# Antibody mutations against a DUF3006 domain-containing protein

The target is a DUF3006 domain-containing protein.

Target sequence: MKIKATIDRFEGYYAVLLVGEEEGIVDWPKNMLPSEAKEGEIITISMSIDKNETQRRRKRVEGLLDKLKNKNQG

Starting antibody Fv, numbered sequentially along each chain: VH: EVQLVQSGAEVKKPGSSVKVSCKASGYTFTDYRLSWVRQAPGQGLEWMGEISPERDEAYYAQKFQGRVTITADESTSTAYMELSSLRSEDTAVYYCARFSIGKTEGQYWGQGTLVTVSS VL: NFMLTQPHSVSESPGKTVTISCTRSSGNIRYYGVQWYQQRPGSAPTTVIYRNNNRASGVPDRFSGSIDSSSNSASLTISGLKTEDEADYYCQSYDPSLHAFVFGGGTKLTVL

Predicted structure:
């Protein structure tokens, strides 16, 4: 999924983005933009679901729950 | 501790110009834009325009395009609004204000400057 | 290129609750943020609410802001009304297409 956003202005540690066709206001950390980003520029935001990382984190949580279960039975 | 301090009241004749100053303190001047808002006697608030001090770039309400000039001087942390070709209906209190659209608190007002236009 | 519409006046007794509305004529009000300002006669405006529902520093918690997307409106609610709350109240929002702030027409609150 790709959407466009305008960097409307910087305010302290944040950029104020105008996102999509409705240009809704979104606060975005300045340090999560390309270092060359400037006010007035348009950026493209590409997003996808990371199914592998999601599954890996679920397995990590399941492992932690098993460790807690074993500690409580001692 | 954010403060916006404006220049004093002015009396002007029709057809002349006025330039109002707004000195900012208590924050990094280039981190926020400054707006100008006016209020005629007994009337509501009317946004005139804003300036980005970092970019030295101003944006104006359509009603004032061509008559208003907004500038900033980074070395003195001061913004200016100049309104030309004054008419009696320009009699108003003129405010500078720091408006923020981000999530942090950033809305501050100057004390206002009365400009009276009379013959 | 939109308008913010407020009632011209509202009144209520001390100790009661009042709600002041602010309706946006176009564009979804929840996307652009709403500020509320208080102005007493002869004084500069002061900030009460910023970004929909955040109280400015020093503002009592009896002041609150909210958004109703279905009616495309914002509300300022003042509970436990005090006589010092008598003032004009303005809402404000942003038009990103024009890089412009827009004010509502203002509401005169009378505390009787």
């Amino acid at each position: 999924m790709k959407i466009k956003a305008t960097i409307d202005r910087f305010e302290g540690y944040y950029a104020v983005l105008l996102v999509g066709e409705e240009e809704g206001i979104v606060d975005w950390p300045k340090n999560m933009l390309p270092s060359e980003a400037k006010e007035g520029e348009i950026i493209t935001i590409s997003m996808s679901i990371d199914k592998n990382e999601t599954q890996r984190r679920r397995k990590r949580v399941e492992g932690l729950l098993d460790k807690l279960k074993n500690k409580n039975q001692g | 501790e954010v403060q916006l301090v404006q220049s004093g009241a002015e009396v002007k004749k029709p057809g002349s110009s006025v330039k109002v100053s707004c000195k900012a303190s208590g924050y990094t001047f280039t981190d926020y834009r400054l707006s100008w808002v006016r209020q005629a006697p007994g009337q509501g608030l009317e946004w005139m325009g804003e300036i980005s001090p970092e970019r030295d770039e101003a944006y104006y309400a359509q009603k004032f395009q061509g008559r208003v000039t907004i500038t900033a001087d980074e070395s003195t942390s001061t913004a200016y609004m100049e309104l030309s070709s004054l008419r009696s209906e320009d009699t108003a209190v003129y405010y500078c204000a720091r408006f923020s659209i981000g999530k942090t608190e950033g809305q501050y007002w100057g004390q206002g400057t009365l400009v009276t236009v009379s013959s | 290129n939109f308008m913010l519409t407020q009632p011209h006046s509202v009144s209520e007794s001390p100790g009661k609750t009042v709600t002041i509305s602010c309706t946006r004529s176009s564009g979804n009000i929840r996307y652009y943020g709403v500020q509320w300002y208080q102005q007493r006669p002869g004084s500069a405006p002061t900030t009460v609410i910023y970004r929909n529902n955040n109280r400015a520093s020093g503002v009592p918690d009896r002041f609150s802001g909210s958004i109703d997307s279905s009616s495309n409106s914002a509300s300022l609610t003042i509970s436990g009304l005090k006589t010092e709350d008598e003032a004009d109240y303005y809402c404000q929002s942003y038009d990103p297409s024009l890089h412009a702030f827009v004010f509502g027409g203002g509401t005169k609150l009378t505390v009787l």

Every structure and outcome here comes from computation, not from measurement.

## Candidate 1

What happens with heavy-chain S to D at position 52 plus light-chain Y to G at position 32?

Result: The pair is predicted to be tolerated, and the starting design remains the template, the best design so far. In CDR-L1, glycine gives up a hydrogen bond to the backbone of target E22. In CDR-H2, D52 puts a like charge near target E39, whose backbone loses a hydrogen bond from heavy-chain R55. Neither bond appears essential.

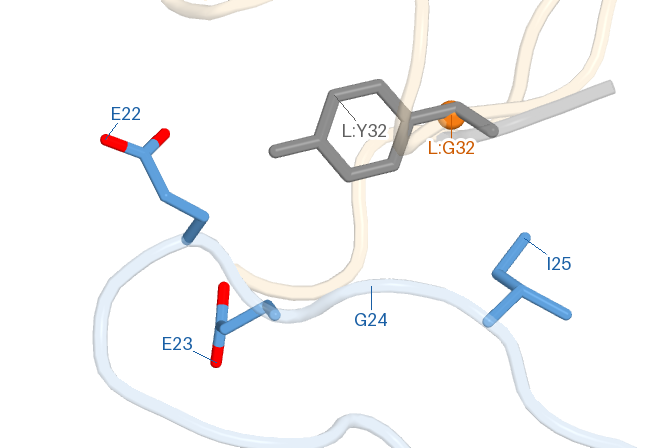
Light-chain Y (gray) to G (orange) at position 32, with target E22, E23, G24 and I25 in blue. Only one of the repeated predictions is pictured each time, with dashes for its possible hydrogen bonds; only those that persist from model to model count as bonds in the text.

## Candidate 2

How does heavy-chain G to T at position 102 fare?

Result: Predicted affinity rises, and this becomes the template. The CDR-H3 residue keeps its backbone hydrogen bond to target E11, while the new side chain adds another and packs against target E11 and D27. Heavy-chain T104 now meets target Y14, although heavy-chain K103 stops packing against D27. A small hydroxyl-bearing side chain seems well suited to these acidic neighbors.

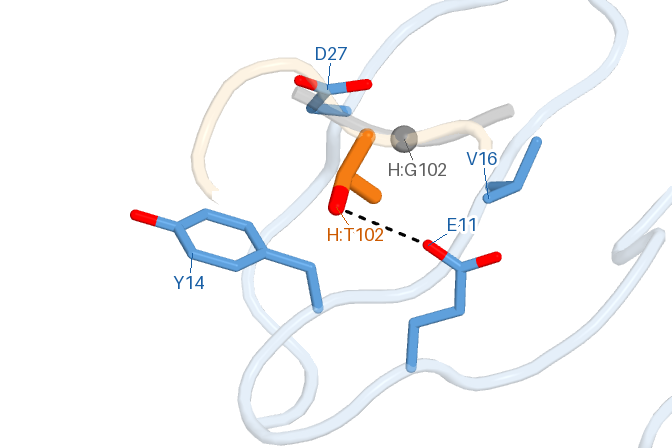
Heavy-chain G to T at position 102, with target E11, Y14, V16 and D27.

## Candidate 3

What does light-chain Y to N at position 32 do?

Result: Predicted affinity is about the same, so the template stays. Tyrosine hydrogen-bonds to the backbone of target E22 and rests against target I25, whereas asparagine only grazes target E23 and I25. Again, this tyrosine looks dispensable.

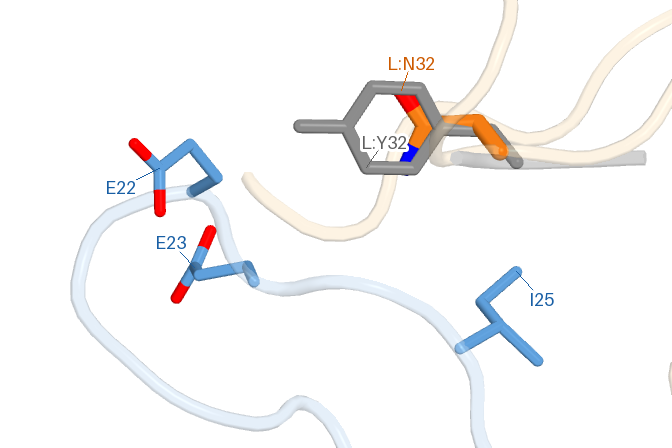
Light-chain Y to N at position 32, beside target E22, E23 and I25.

## Candidate 4

What follows from light-chain Y to D at position 94?

Result: The calculation strongly disfavors it, and it is dropped. This CDR-L3 tyrosine packs against and hydrogen-bonds to both target D8 and R9. The aspartate variant cannot be placed reliably, so its contacts are unknown. Plausibly, the shorter side chain loses those interactions and brings a repelling charge toward D8.

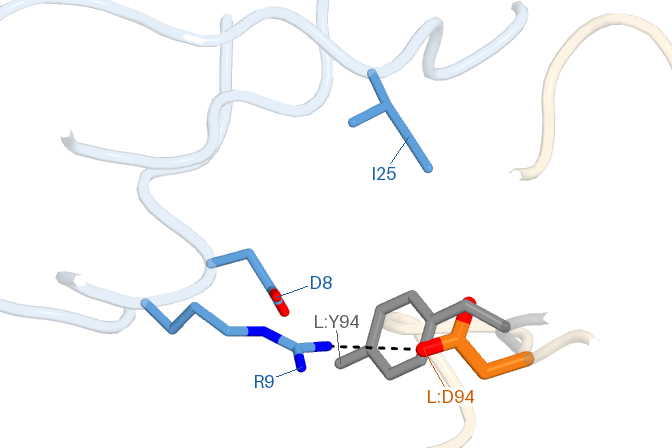
Light-chain Y to D at position 94, with target D8, R9 and I25.

## Candidate 5

How do two heavy-chain mutations, F to N at position 99 and I to R at position 101, fare together?

Result: The candidate ranks worse, leaving the template unchanged. In CDR-H3, N99 trades a marginal contact with target E11 for a hydrogen bond to target R9. R101 retains isoleucine's contacts and adds a salt bridge to target D8.

However, light-chain Y94 loses its hydrogen bond to D8, light-chain Y32 loses its bond to target E22, and heavy-chain Y32 leaves target G12. These losses may outweigh the gains, but neither mutation can be blamed alone.

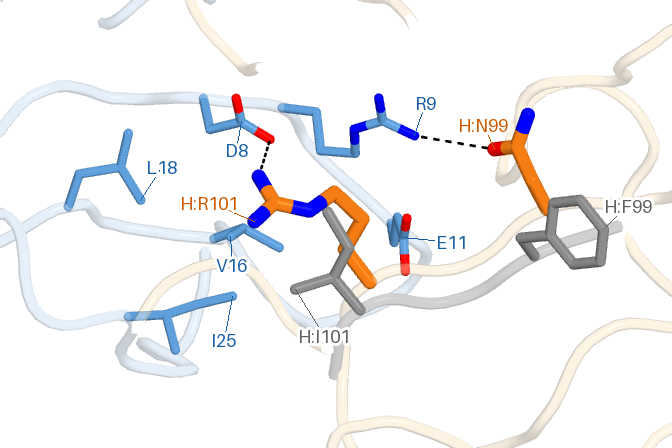
Heavy-chain F to N at position 99 and I to R at position 101, with target D8, R9, E11, V16 and I25.

## Candidate 6

What about heavy-chain E to D at position 50 with light-chain R to F at position 51?

Result: Predicted affinity falls, and neither is kept. In CDR-H2, the shorter aspartate scarcely reaches target R9, with which glutamate forms a salt bridge. In CDR-L2, phenylalanine replaces a salt bridge to target D27 with packing against target I25. Heavy-chain T102 also loses its side-chain bond to target E11, and heavy-chain T104 its contact with target Y14. Any of these losses could contribute.

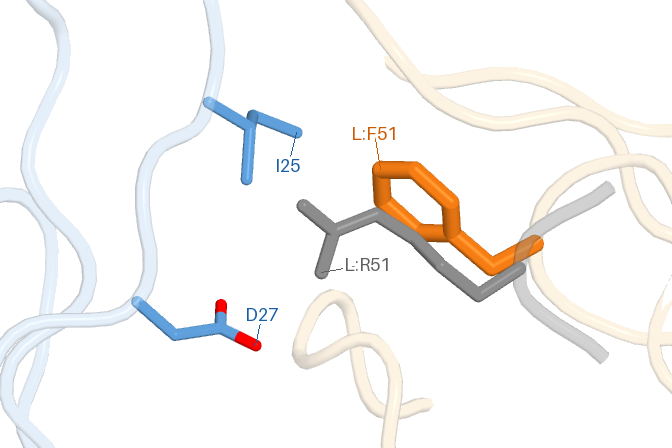
Light-chain R to F at position 51, near target I25 and D27.

## Candidate 7

What is the effect of heavy-chain T to G at position 104?

Result: It is predicted to be damaging, so threonine stays. T104 in CDR-H3 leans against target Y14, while glycine holds no lasting contact. Lost packing or a more flexible loop could account for the drop.

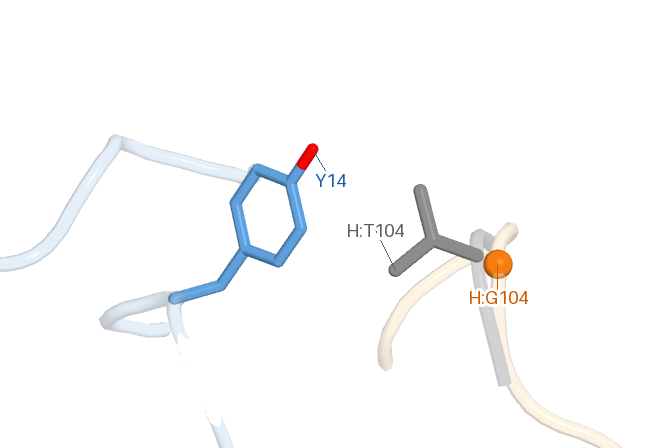
Heavy-chain T to G at position 104, beside target Y14.

## Candidate 8

Where does light-chain F to Y at position 101 rank?

Result: It ranks worse and is set aside. Both rings sit in CDR-L3 and only brush target R9, so the contacts do not explain the cost of the added hydroxyl.

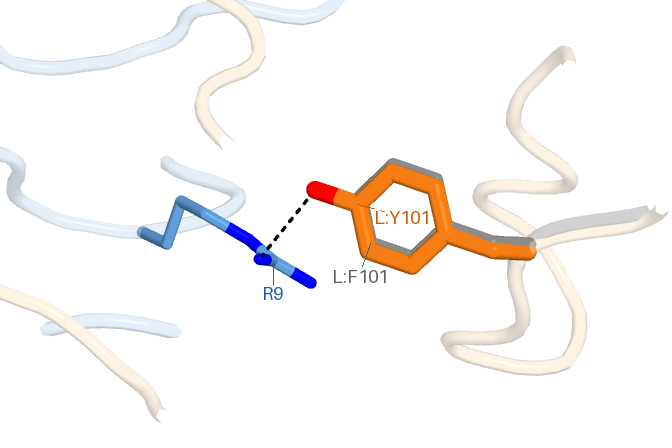
Light-chain F to Y at position 101, near target R9.

## Candidate 9

What happens with light-chain Y to K at position 31?

Result: Predicted affinity is lower, and the template holds. Y31 in CDR-L1 hydrogen-bonds to target E22, lies against E22 and G24, and pairs backbone to backbone with target I25. Lysine gains a salt bridge to E22 but loses the G24 and I25 contacts, and light-chain Y32 loses its bond to E22. The ring probably helps seat the loop along the target strand.

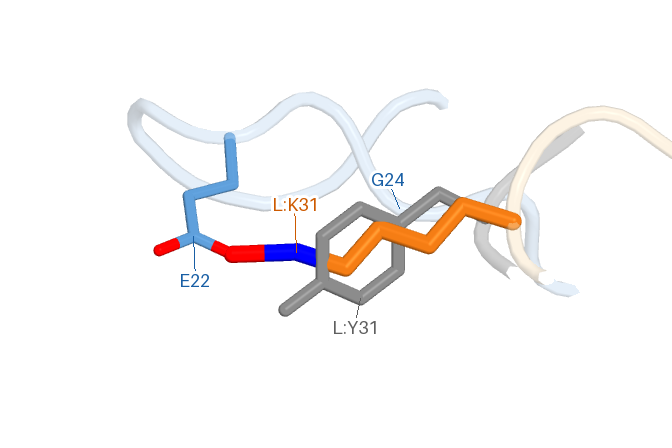
Light-chain Y to K at position 31, with target E22 and G24.

## Candidate 10

How does light-chain P to W at position 96 compare?

Result: Predicted affinity falls sharply, so proline stays. In CDR-L3, proline touches target L18, while tryptophan spreads over target D8, V16, L18 and I25. Yet light-chain Y31, Y32 and Y94 lose their hydrogen bonds to target I25, E22 and D8, respectively. The bulky ring likely pushes these partners out of alignment.

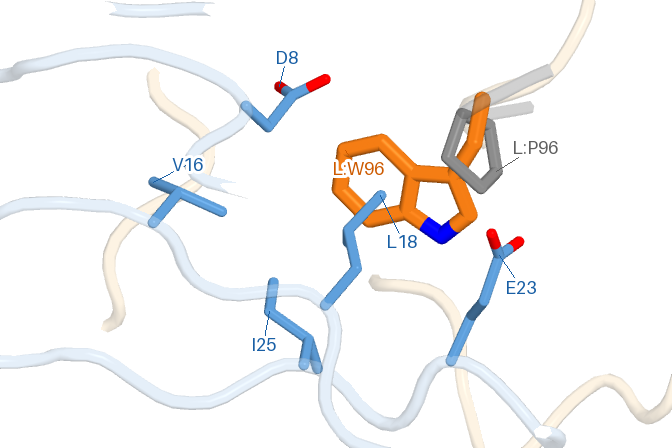
Light-chain P to W at position 96, with target D8, V16, L18, E23 and I25.

## Candidate 11

What does heavy-chain T to Y at position 102 do?

Result: It ranks far worse and is discarded. Threonine hydrogen-bonds to target E11 and packs against E11 and D27, whereas the tyrosine variant yields no dependable bound structure. Since both glycine and threonine fit, an aromatic ring is probably too large here.

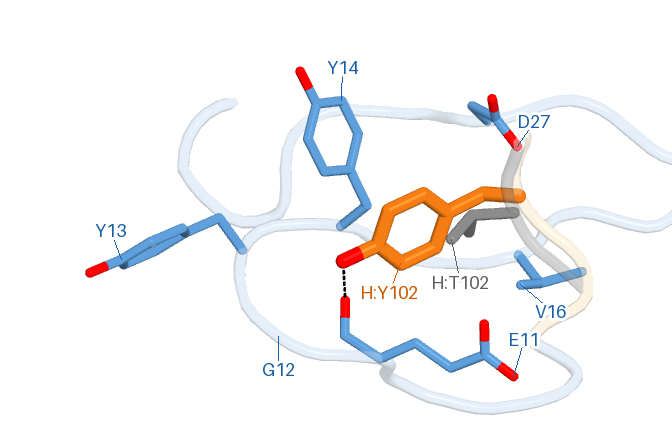
Heavy-chain T to Y at position 102, with target E11, Y14, V16 and D27.

## Candidate 12

What follows from heavy-chain I to L at position 101?

Result: The calculation favors it, making it the new template. Both side chains pack against target R9, V16 and I25, and the backbone hydrogen bond to target E11 persists. Leucine's branching may fit this largely hydrophobic patch better, though the unchanged contacts cannot confirm that.

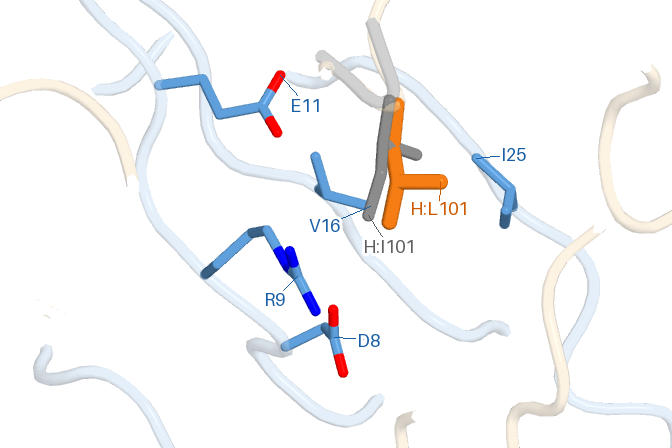
Heavy-chain I to L at position 101, with target R9, E11, V16 and I25.

## Candidate 13

How does heavy-chain Y to T at position 32 combine with light-chain Y to F at position 32?

Result: The pair is disfavored by the calculation and is not kept. In CDR-H1, threonine retains contact with target E11 but loses G12. In CDR-L1, phenylalanine packs against target E23 and I25 but has no hydroxyl for the E22 backbone. Light-chain H99 also loses its bond to target D8, and light-chain Y94 its packing against I25. Earlier tolerance at light-chain position 32 points toward the heavy-chain mutation, without proving it responsible.

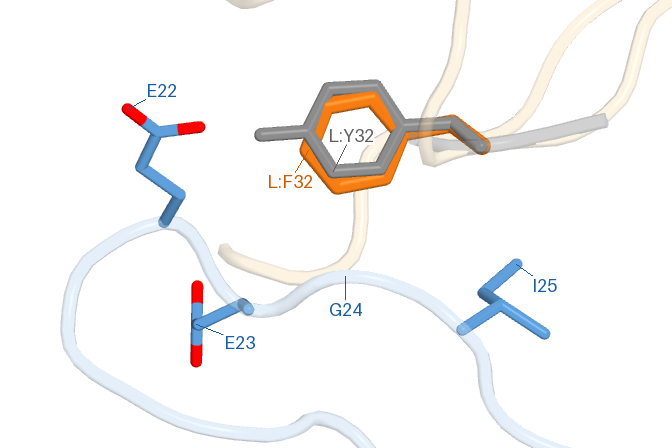
Light-chain Y to F at position 32, beside target E22, E23, G24 and I25.

## Candidate 14

What about two light-chain mutations, Y to E at position 32 and P to N at position 96?

Result: Together they are predicted to be damaging, and the template stands. N96 keeps proline's packing against target L18 and E23 and adds a hydrogen bond to E23. E32 loses the bond to the target E22 backbone, and heavy-chain R55 loses its bond to the target E39 backbone. Repulsion between E32 and the acidic E22 and E23 is plausible, as is a looser loop without proline.

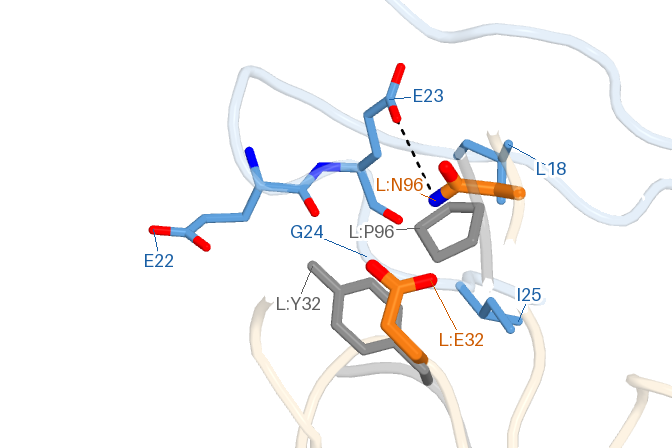
Light-chain Y to E at position 32 and P to N at position 96, with target L18, E22, E23 and I25.

## Candidate 15

What happens with light-chain R to K at position 51 and light-chain H to R at position 99?

Result: The pair is predicted to be advantageous, and both enter the template. In CDR-L3, arginine turns histidine's hydrogen bond with target D8 into a salt bridge. K51 gives up the salt bridge to target D27 and has no stable partner. Light-chain Y32 gains packing against target I25, while heavy-chain T104 loses target Y14. The D8 charge pair may outweigh the losses, but neither mutation is tested alone.

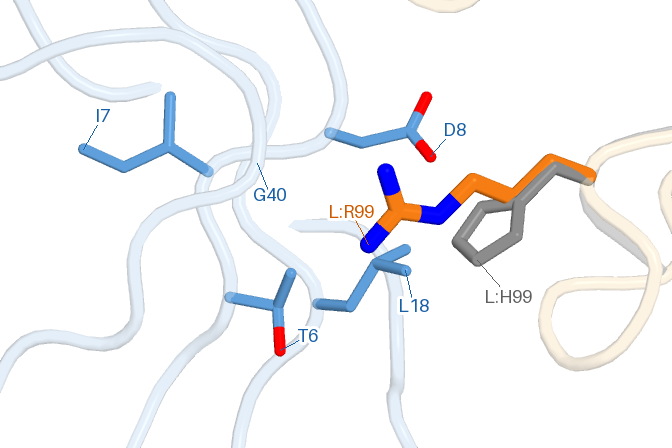
Light-chain H to R at position 99, with target T6, I7, D8, L18 and G40.

## Candidate 16

What is the effect of heavy-chain E to Y at position 50?

Result: Predicted affinity is lower, so glutamate stays. Tyrosine forfeits the salt bridge to target R9 and finds no consistent contact, and heavy-chain D31 loses its backbone pairing with target G12. Together with candidate 6, this suggests that the position needs an acid long enough to reach R9.

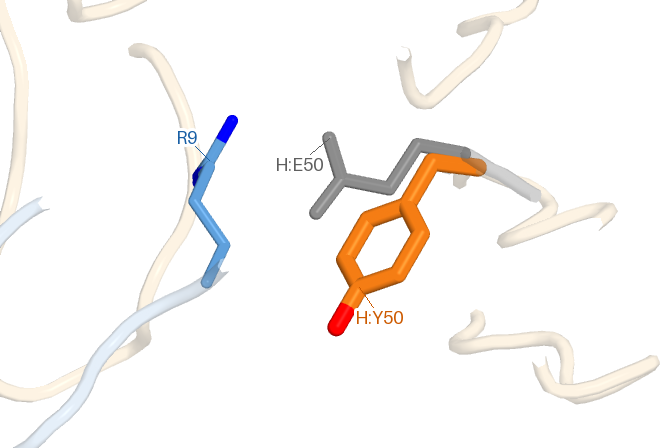
Heavy-chain E to Y at position 50, near target R9.

## The best design

Candidate 15 is the overall best and ranks far better than the start, with moderate confidence in its predicted interface. It carries heavy-chain L101 and T102 and light-chain K51 and R99.

Final sequence: VH: EVQLVQSGAEVKKPGSSVKVSCKASGYTFTDYRLSWVRQAPGQGLEWMGEISPERDEAYYAQKFQGRVTITADESTSTAYMELSSLRSEDTAVYYCARFSLTKTEGQYWGQGTLVTVSS VL: NFMLTQPHSVSESPGKTVTISCTRSSGNIRYYGVQWYQQRPGSAPTTVIYKNNNRASGVPDRFSGSIDSSSNSASLTISGLKTEDEADYYCQSYDPSLRAFVFGGGTKLTVL

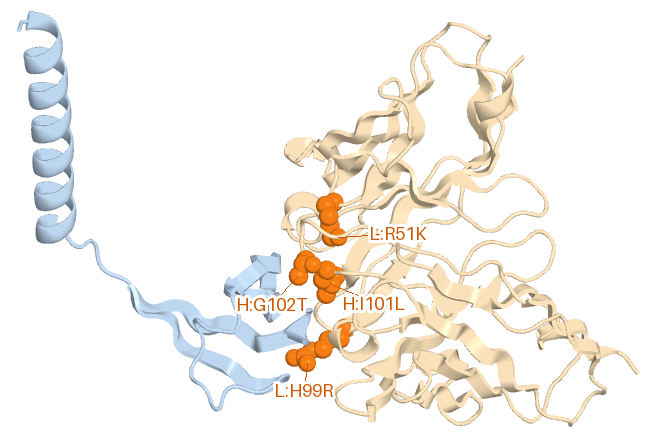
The final complex, with the target pale blue, the antibody pale orange and the mutated side chains as orange spheres.

## What this target wants

The predictions favor a binder that engages target D8, R9 and E11 closely. Light-chain Y94 offers a ring and hydroxyl to D8 and R9, heavy-chain E50 pairs with R9, and the small, polar heavy-chain T102 bonds to E11. Leucine is preferred at heavy-chain position 101, over target V16 and I25. Light-chain R99 opposite D8 also looks useful, though its evidence comes from a paired mutation.

Around this center, the calculations favor keeping light-chain Y31, P96 and F101 and heavy-chain T104, while light-chain position 32 tolerates smaller neutral residues. They disfavor large rings at heavy-chain position 102 and light-chain position 96, aspartate at light-chain position 94, and added contacts that come at the cost of the hydrogen bonds from light-chain Y31 and Y94.